# Reading a minibinder interface on a winged helix protein

The target is a winged helix DNA-binding domain-containing protein from Actinomycetes, or possibly one domain of it.

Target sequence: MTGHEGRGRLDEIIHPVTRLSICGVLAAGPRWVEFSVVRDTVGVSDSVLSKQSRILEDAGYLAVRKGAIGRRPRTWFRLTDEGRTAFTEHLAWLQNAARLTAGQAPADDGDPEN

Starting 84-residue minibinder: SLPDEIPVELSLEEFKEENGISPKEVLEKKGEIVEVTYKGKTKKALVQPTLFSNIVRLKIEKKTYASVILLKSGAVYQGYREDD

Folding the sequences together gives this model.
């Protein structure tokens, strides 16, 4: 990693696959996504989702809303603005890294900046 | 402001009635233009895929999109008007 501008930024909190997937669901789907929907979409247990979402929340990347609909308590997750930015930059870093290591040389030597 | 709209949970039948297209057809038409019902009118929407096979955006010509998570028995659905 040689710079941040134009090439995104690796985020080690987001990079582990489960947390990456949680962020992906929240970035791609509705802005608030209910716990069981995130759990089932990512394909993890309640306890794994609880732990991983707490790590994202502690980093300031995830907001949690609790409520009740009917007789059932409900929890919803949302990326904060900070979390959405960090996730977007993380994906940009991954995309750029994949482009640079695809095995086909770019037309130039690859200015490391985009 | 505050918690934006909590997305609605729709049955498969409710999703089709709201959007004019079934969830199954949406999943089958990723990357394609389909016709949807939006505010009582027929519109063309791009079925924009995501990293997750069951999550798409239905993107309408005027920068408006609905975010959809497709479930076995229904959908979690939120339509937004994207500014500019």
């Amino acid at each position: 990693m040689t710079g941040h501008e134009g090439r995104g930024r690796l985020d080690e909190i987001i990079h582990p696959v489960t947390r990456l997937s949680i962020c992906g669901v929240l970035a791609a789907g509705p802005r608030w996504v209910e716990f069981s929907v995130v759990r089932d979409t990512v394909g993890v247990s309640d306890s794994v989702l609880s732990k991983q979402s707490r790590i994202l929340e502690d980093a300031g990347y995830l907001a949690v809303r609790k409520g009740a609909i009917g007789r059932r308590p409900r929890t919803w997750f949302r990326l904060t603005d900070e979390g959405r930015t960090a996730f977007t930059e993380h994906l940009a870093w991954l995309q750029n890294a994949a482009r640079l290591t695809a095995g086909q040389a770019p037309a130039d030597d690859g200015d490391p900046e985009n | 402001s505050l918690p934006d709209e909590i997305p609605v949970e729709l049955s498969l039948e409710e999703f089709k009635e709201e959007n004019g297209i079934s969830p199954k057809e949406v999943l089958e038409k990723k990357g394609e233009i389909v016709e949807v019902t939006y505010k009582g009118k027929t519109k063309k929407a791009l079925v924009q895929p995501t990293l997750f096979s069951n999550i798409v955006r239905l993107k309408i010509e005027k920068k408006t999109y609905a975010s959809v998570i497709l479930l076995k028995s229904g959908a979690v659905y939120q339509g937004y008007r994207e500014d500019d």

The site spans the target's helix bearing Gly24, Val25 and Ala28, a loop from Gly29 to Glu34, a helix bearing Val37 and Thr41, and strands carrying Arg65, Arg74 and Trp76. The binder meets it with loops and β-strands. All structures and binding outcomes here are computational estimates, and none has been measured. Each candidate makes substitutions in the running best, initially the starting design, and is compared with it.

## The helix face and its surroundings

F52I+I69R+Y80F is predicted to be strongly deleterious and yields no reliable pose. In the starting design, the binder's Phe52 rests on the target's Gly24, Val25 and Thr41, and its Ile69 covers the target's Pro30, Val33 and Val37. Losing the ring or putting a charge on that nonpolar patch could each be costly.

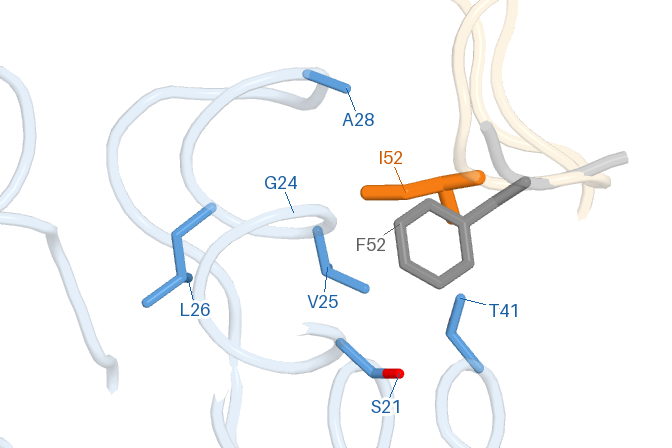
F52I, overlaid on the earlier pose near target Gly24, Val25 and Thr41, with the old side chain gray, the new one orange and target residues blue. These views use one predicted model apiece and draw its polar contacts as dashes; the description keeps to bonds found in a majority of the models.

P3F is predicted to be neutral and is not kept. The binder's loop residue Pro3 lies against the target's Arg65, which phenylalanine only grazes, so the larger ring finds little to do.

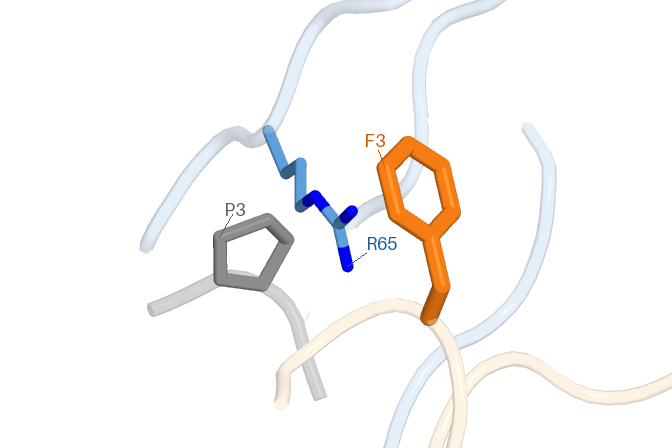
P3F beside target Arg65, with the old binder overlaid on the new pose.

E5S+F52M+I69A is expected to be a much weaker binder, with no dependable pose. The binder's Glu5 only brushes the target's Trp32, so the likelier causes are the lost ring at 52 and the shortened side chain at 69.

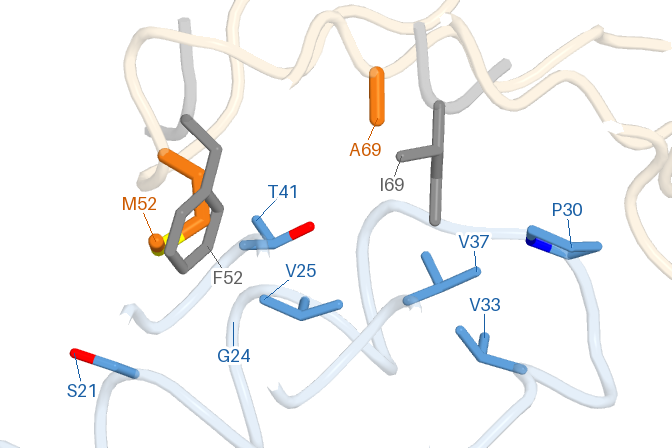
F52M and I69A with target Gly24, Val25, Pro30, Val33, Val37 and Thr41.

P7D+I55K is predicted to bind far worse, and its placement is uncertain. The binder's Pro7 sits against the target's Pro30 and Trp32, and its Ile55 against the target's Val25 and Ala28. Both substitutions bring charges to nonpolar surfaces, which probably repay little of the cost of shedding water.

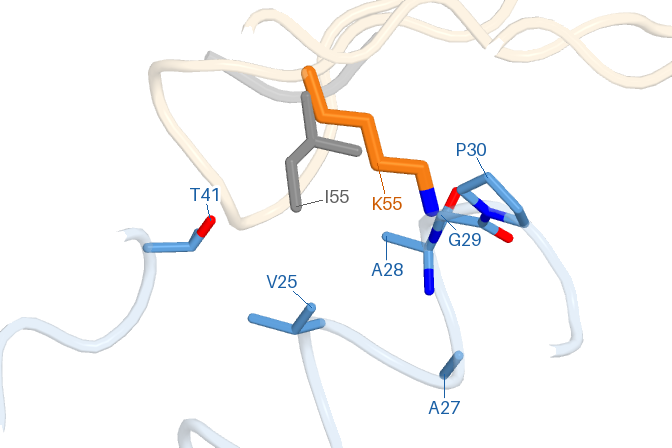
I55K, overlaid on the earlier pose near target Val25 and Ala28.

## The N-terminal loop and the sheet

P3A+I6L+A66Q is far superior by the score and becomes the running best. The binder's Ile6 contacts the target's Trp76, whereas Leu6 also reaches Trp32 and Arg65. Binder Ala3 shifts to skim target Arg31 and Trp32, and position 66 has no stable contact before or after. Leucine's fit against the aromatic rings is a plausible explanation, but no substitution is tested alone.

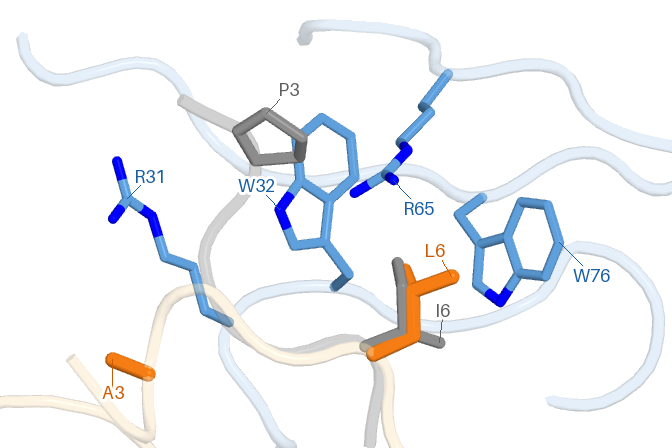
I6L and P3A among target Arg31, Trp32, Arg65 and Trp76.

A75V is predicted to be deleterious. Neither side chain at this binder strand position holds a contact with the target. The binder's Glu9 does come close to the like-charged target Glu34, but the contacts offer no direct explanation.

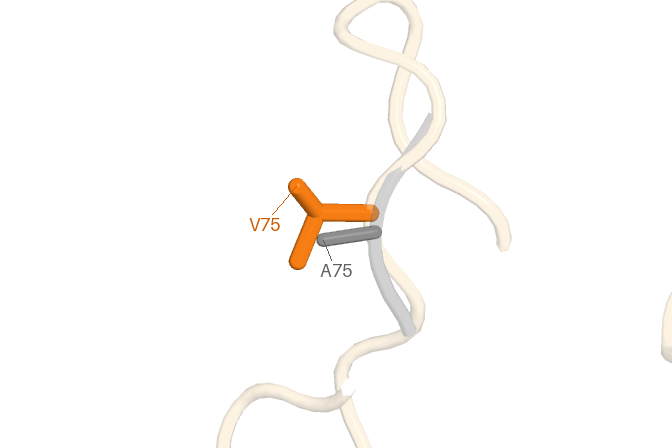
A75V, with no target residue close enough to draw.

With P7I, the design is predicted to bind much worse. Isoleucine hardly meets the target's Trp32 and gives up Pro30, while the binder's Leu6 loses target Trp32 and Arg65. Hydrophobicity is evidently not enough: proline's ring restricts the backbone and may hold this loop in shape.

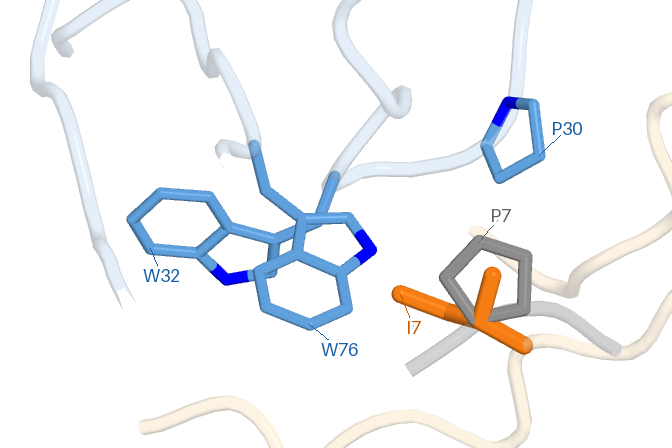
P7I near target Pro30, Trp32 and Trp76.

A3L+R57L+Y80I is inferior by the score. The binder's Leu3 finds no lasting contact, and its Leu57 cannot make the hydrogen bonds that Arg57 donates to the backbone of target Ala27 and Ala28. Binder Ile80 keeps the backbone-to-backbone hydrogen bond with target Arg31. The missing donor at 57 is a reasonable suspect, though it is not isolated.

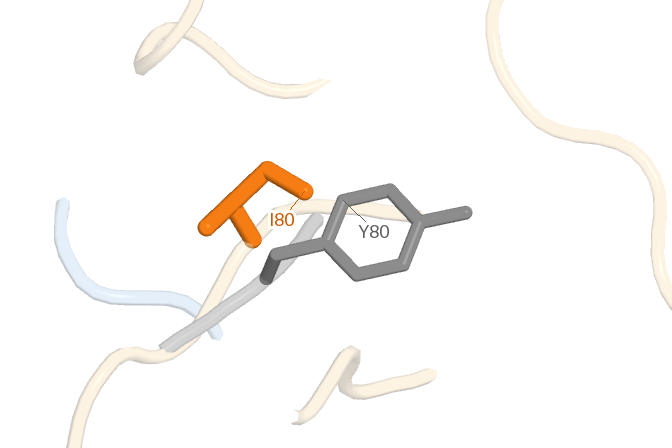
Y80I, with no target residue near enough to show.

## The strands facing target Ala28 to Val37

V26L+R57Q is predicted to be beneficial and is carried forward. Binder position 26, in a helix, has no stable target contact either way. The binder's Gln57 keeps the hydrogen bond to the backbone of target Ala28, and its Glu82 gains a salt bridge with target Arg31. An uncharged donor may suffice at 57, although Leu26 could also contribute indirectly.

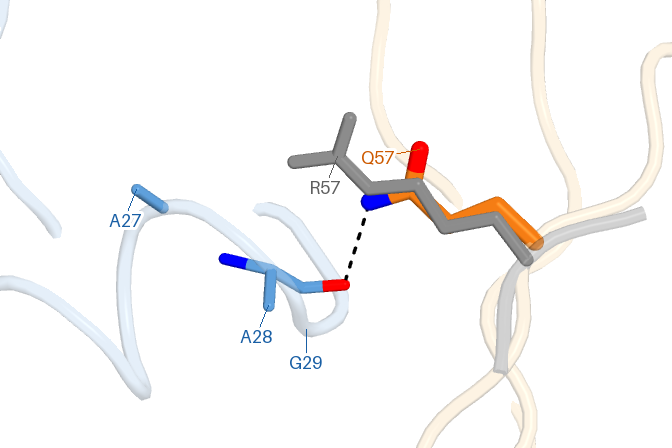
R57Q beside target Ala27, Ala28 and Gly29.

D4N+L71S comes out neutral in the prediction, so the running best stands. The binder's Asp4 forms a salt bridge with target Arg31, while Asn4 instead bonds through its backbone to target Arg65. Binder Ser71 keeps little of leucine's contact with target Val37. A new salt bridge from binder Glu9 to target Arg74 may offset these losses.

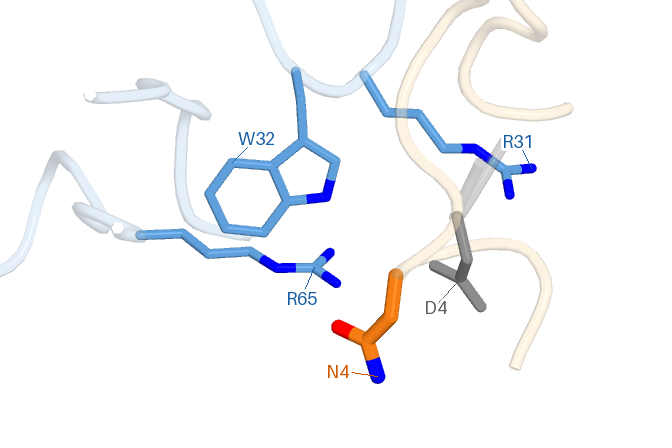
D4N with target Arg31, Trp32 and Arg65.

I69V is about level by the score and is not adopted. By now the binder's Ile69 only skims target Gly29, Pro30, Val37 and Thr41, and valine still skims Pro30 and Val37. Trimming so light a contact apparently costs little.

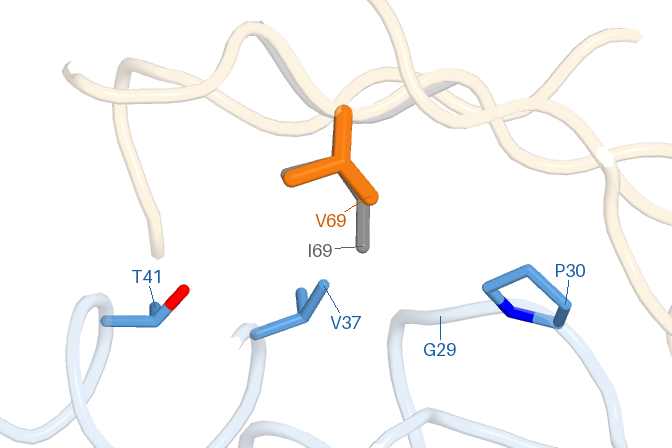
I69V near target Gly29, Pro30, Val37 and Thr41.

S67Y+R81Q is expected to be a far weaker binder, and no convincing pose emerges. The binder's Ser67 tucks against target Gly29 and Pro30 and hydrogen-bonds to the backbone of Ala28 and Gly29, while binder Arg81 lies on target Pro30. Tyrosine may be too bulky for serine's niche, though the loss of arginine could matter too.

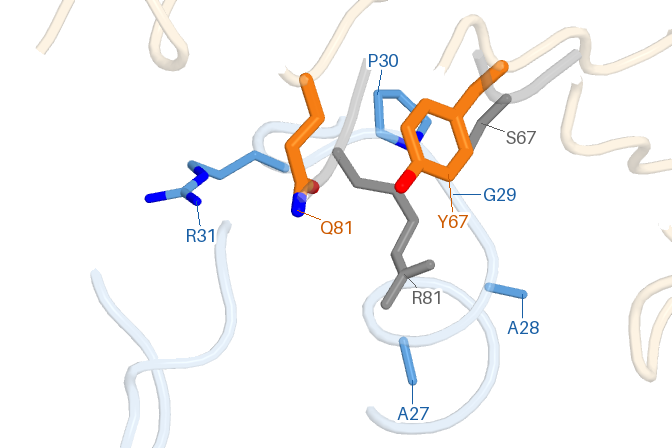
S67Y and R81Q along target Ala27 to Arg31.

E9Y is predicted to bind better and becomes the running best. The binder's Glu9, on its first strand, has no consistent partner in the preceding design. Tyr9 hydrogen-bonds to the target's Glu34 and rests on Val37. Tyrosine seems suited to this mixed surface, offering a hydroxyl to the acid and a ring to the valine while removing a negative charge.

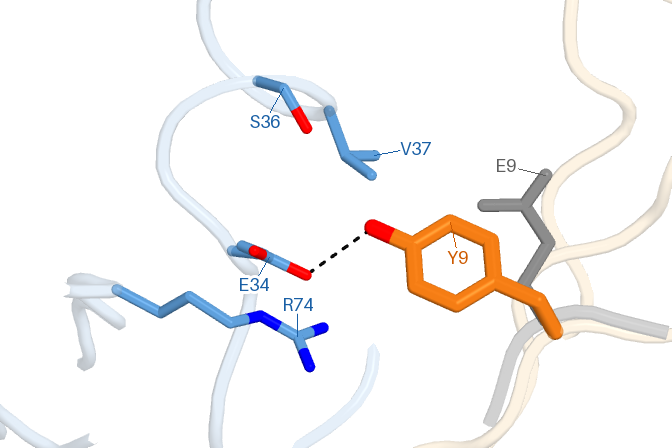
E9Y with target Glu34, Ser36, Val37 and Arg74.

## The Val25 patch and the Pro30–Trp32 loop

Y9F+F52E+Y80F is predicted to be strongly deleterious. The binder's Phe9 keeps target Val37 but lacks the hydroxyl for Glu34. Binder Glu52 retains target Val25 while losing Gly24 and Thr41, and binder Phe80 no longer makes the backbone hydrogen bond to target Arg31. A charge on the largely nonpolar helix face is probably unfavorable, but the three effects cannot be separated.

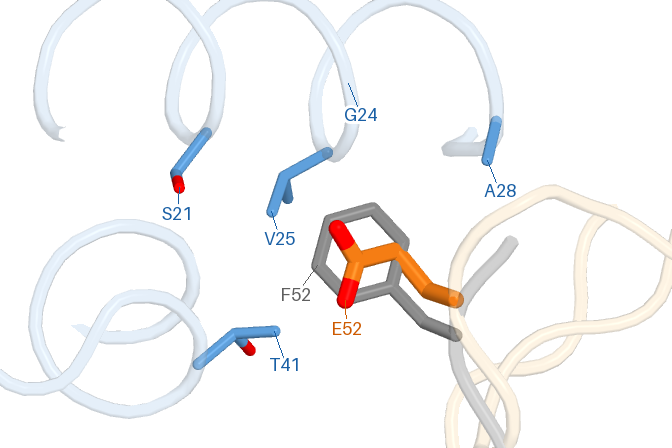
F52E near target Gly24, Val25, Ala28 and Thr41.

P7L is far inferior by the score. Leucine holds neither of proline's partners, target Pro30 and Trp32. The binder's Ala3 and Asp4 also release target Arg31, and Asp4 releases Arg65, suggesting that the disturbance spreads along the loop.

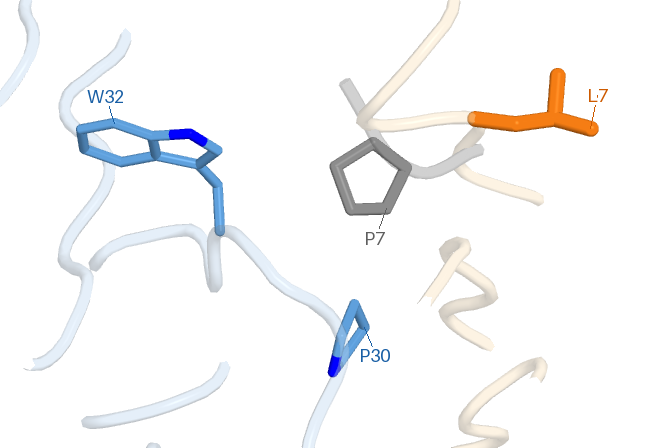
P7L beside target Pro30 and Trp32.

P7G is predicted to bind worse, by a smaller margin than P7L. The same contacts disappear at binder positions 3, 4 and 7. Since glycine adds no bulk, crowding cannot be the whole story, and proline's own contacts and rigidity probably matter.

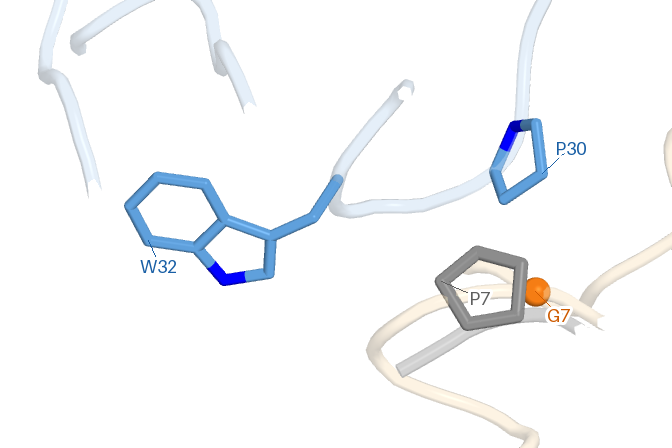
P7G beside target Pro30 and Trp32.

A3V+S67F+R81W is expected to be a much weaker binder and has no trustworthy pose. In the running best, binder Ala3 touches target Arg31, and binder Arg81 hydrogen-bonds to the backbone of target Leu26, Ala27 and Gly29. Phenylalanine cannot supply the hydrogen bonds of binder Ser67, and tryptophan is unlikely to reproduce arginine's. Both rings may also crowd the target's loop.

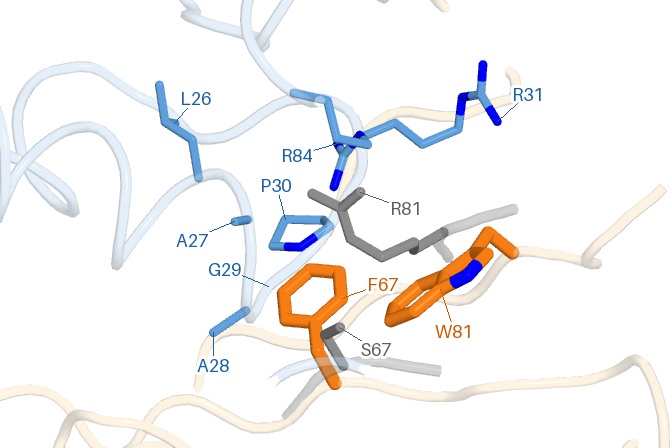
R81W and S67F along target Leu26 to Arg31, with Arg84 nearby.

L6I+P7A+L71S is predicted to bind far worse. The binder's Ile6 holds none of leucine's contacts with target Trp32, Arg65 and Trp76. Binder Ala7 keeps target Pro30 but loses Trp32, and binder Ser71 leaves target Val37. Because L71S also appears in a neutral candidate, the loop substitutions are the likelier cause.

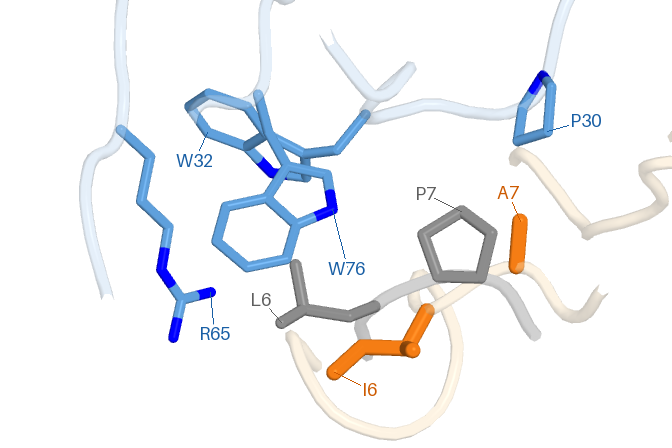
L6I and P7A with target Pro30, Trp32, Arg65 and Trp76.

## What this target wants

The best design overall comes from E9Y and carries P3A+I6L+E9Y+V26L+R57Q+A66Q. It is predicted to bind far better than the starting design, with a confidently modelled interface.

Final sequence: SLADELPVYLSLEEFKEENGISPKELLEKKGEIVEVTYKGKTKKALVQPTLFSNIVQLKIEKKTYQSVILLKSGAVYQGYREDD

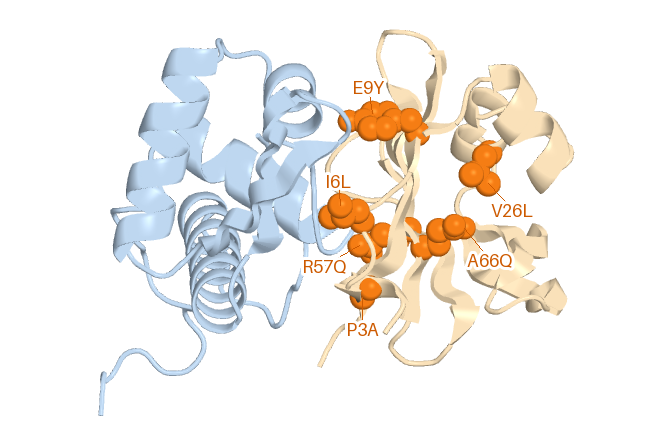
The final complex, with the target pale blue, the binder pale orange and side chains that differ from the start as orange spheres.

The predictions favor proline at binder position 7, against target Pro30 and Trp32, and tyrosine at 9, spanning target Glu34 and Val37. Single substitutions support both choices.

Combined substitutions give less direct support for leucine at binder position 6, against target Trp32, Arg65 and Trp76, and for phenylalanine at 52, over target Gly24, Val25 and Thr41. They also favor nonpolar side chains at 55 and 69, where valine does about as well as isoleucine at the latter.

The target's exposed backbone from Leu26 to Gly29 appears to want hydrogen-bond donors, supplied by the binder's Gln57, small Ser67 and Arg81. The model also has binder Tyr77 covering target Pro30, Val33 and Val37, though that position is never varied, and binder Tyr80 pairing backbones with target Arg31.

The predictions argue against replacing binder Pro7 and, more tentatively, against bulky rings at 67 or charges facing the target's nonpolar patches.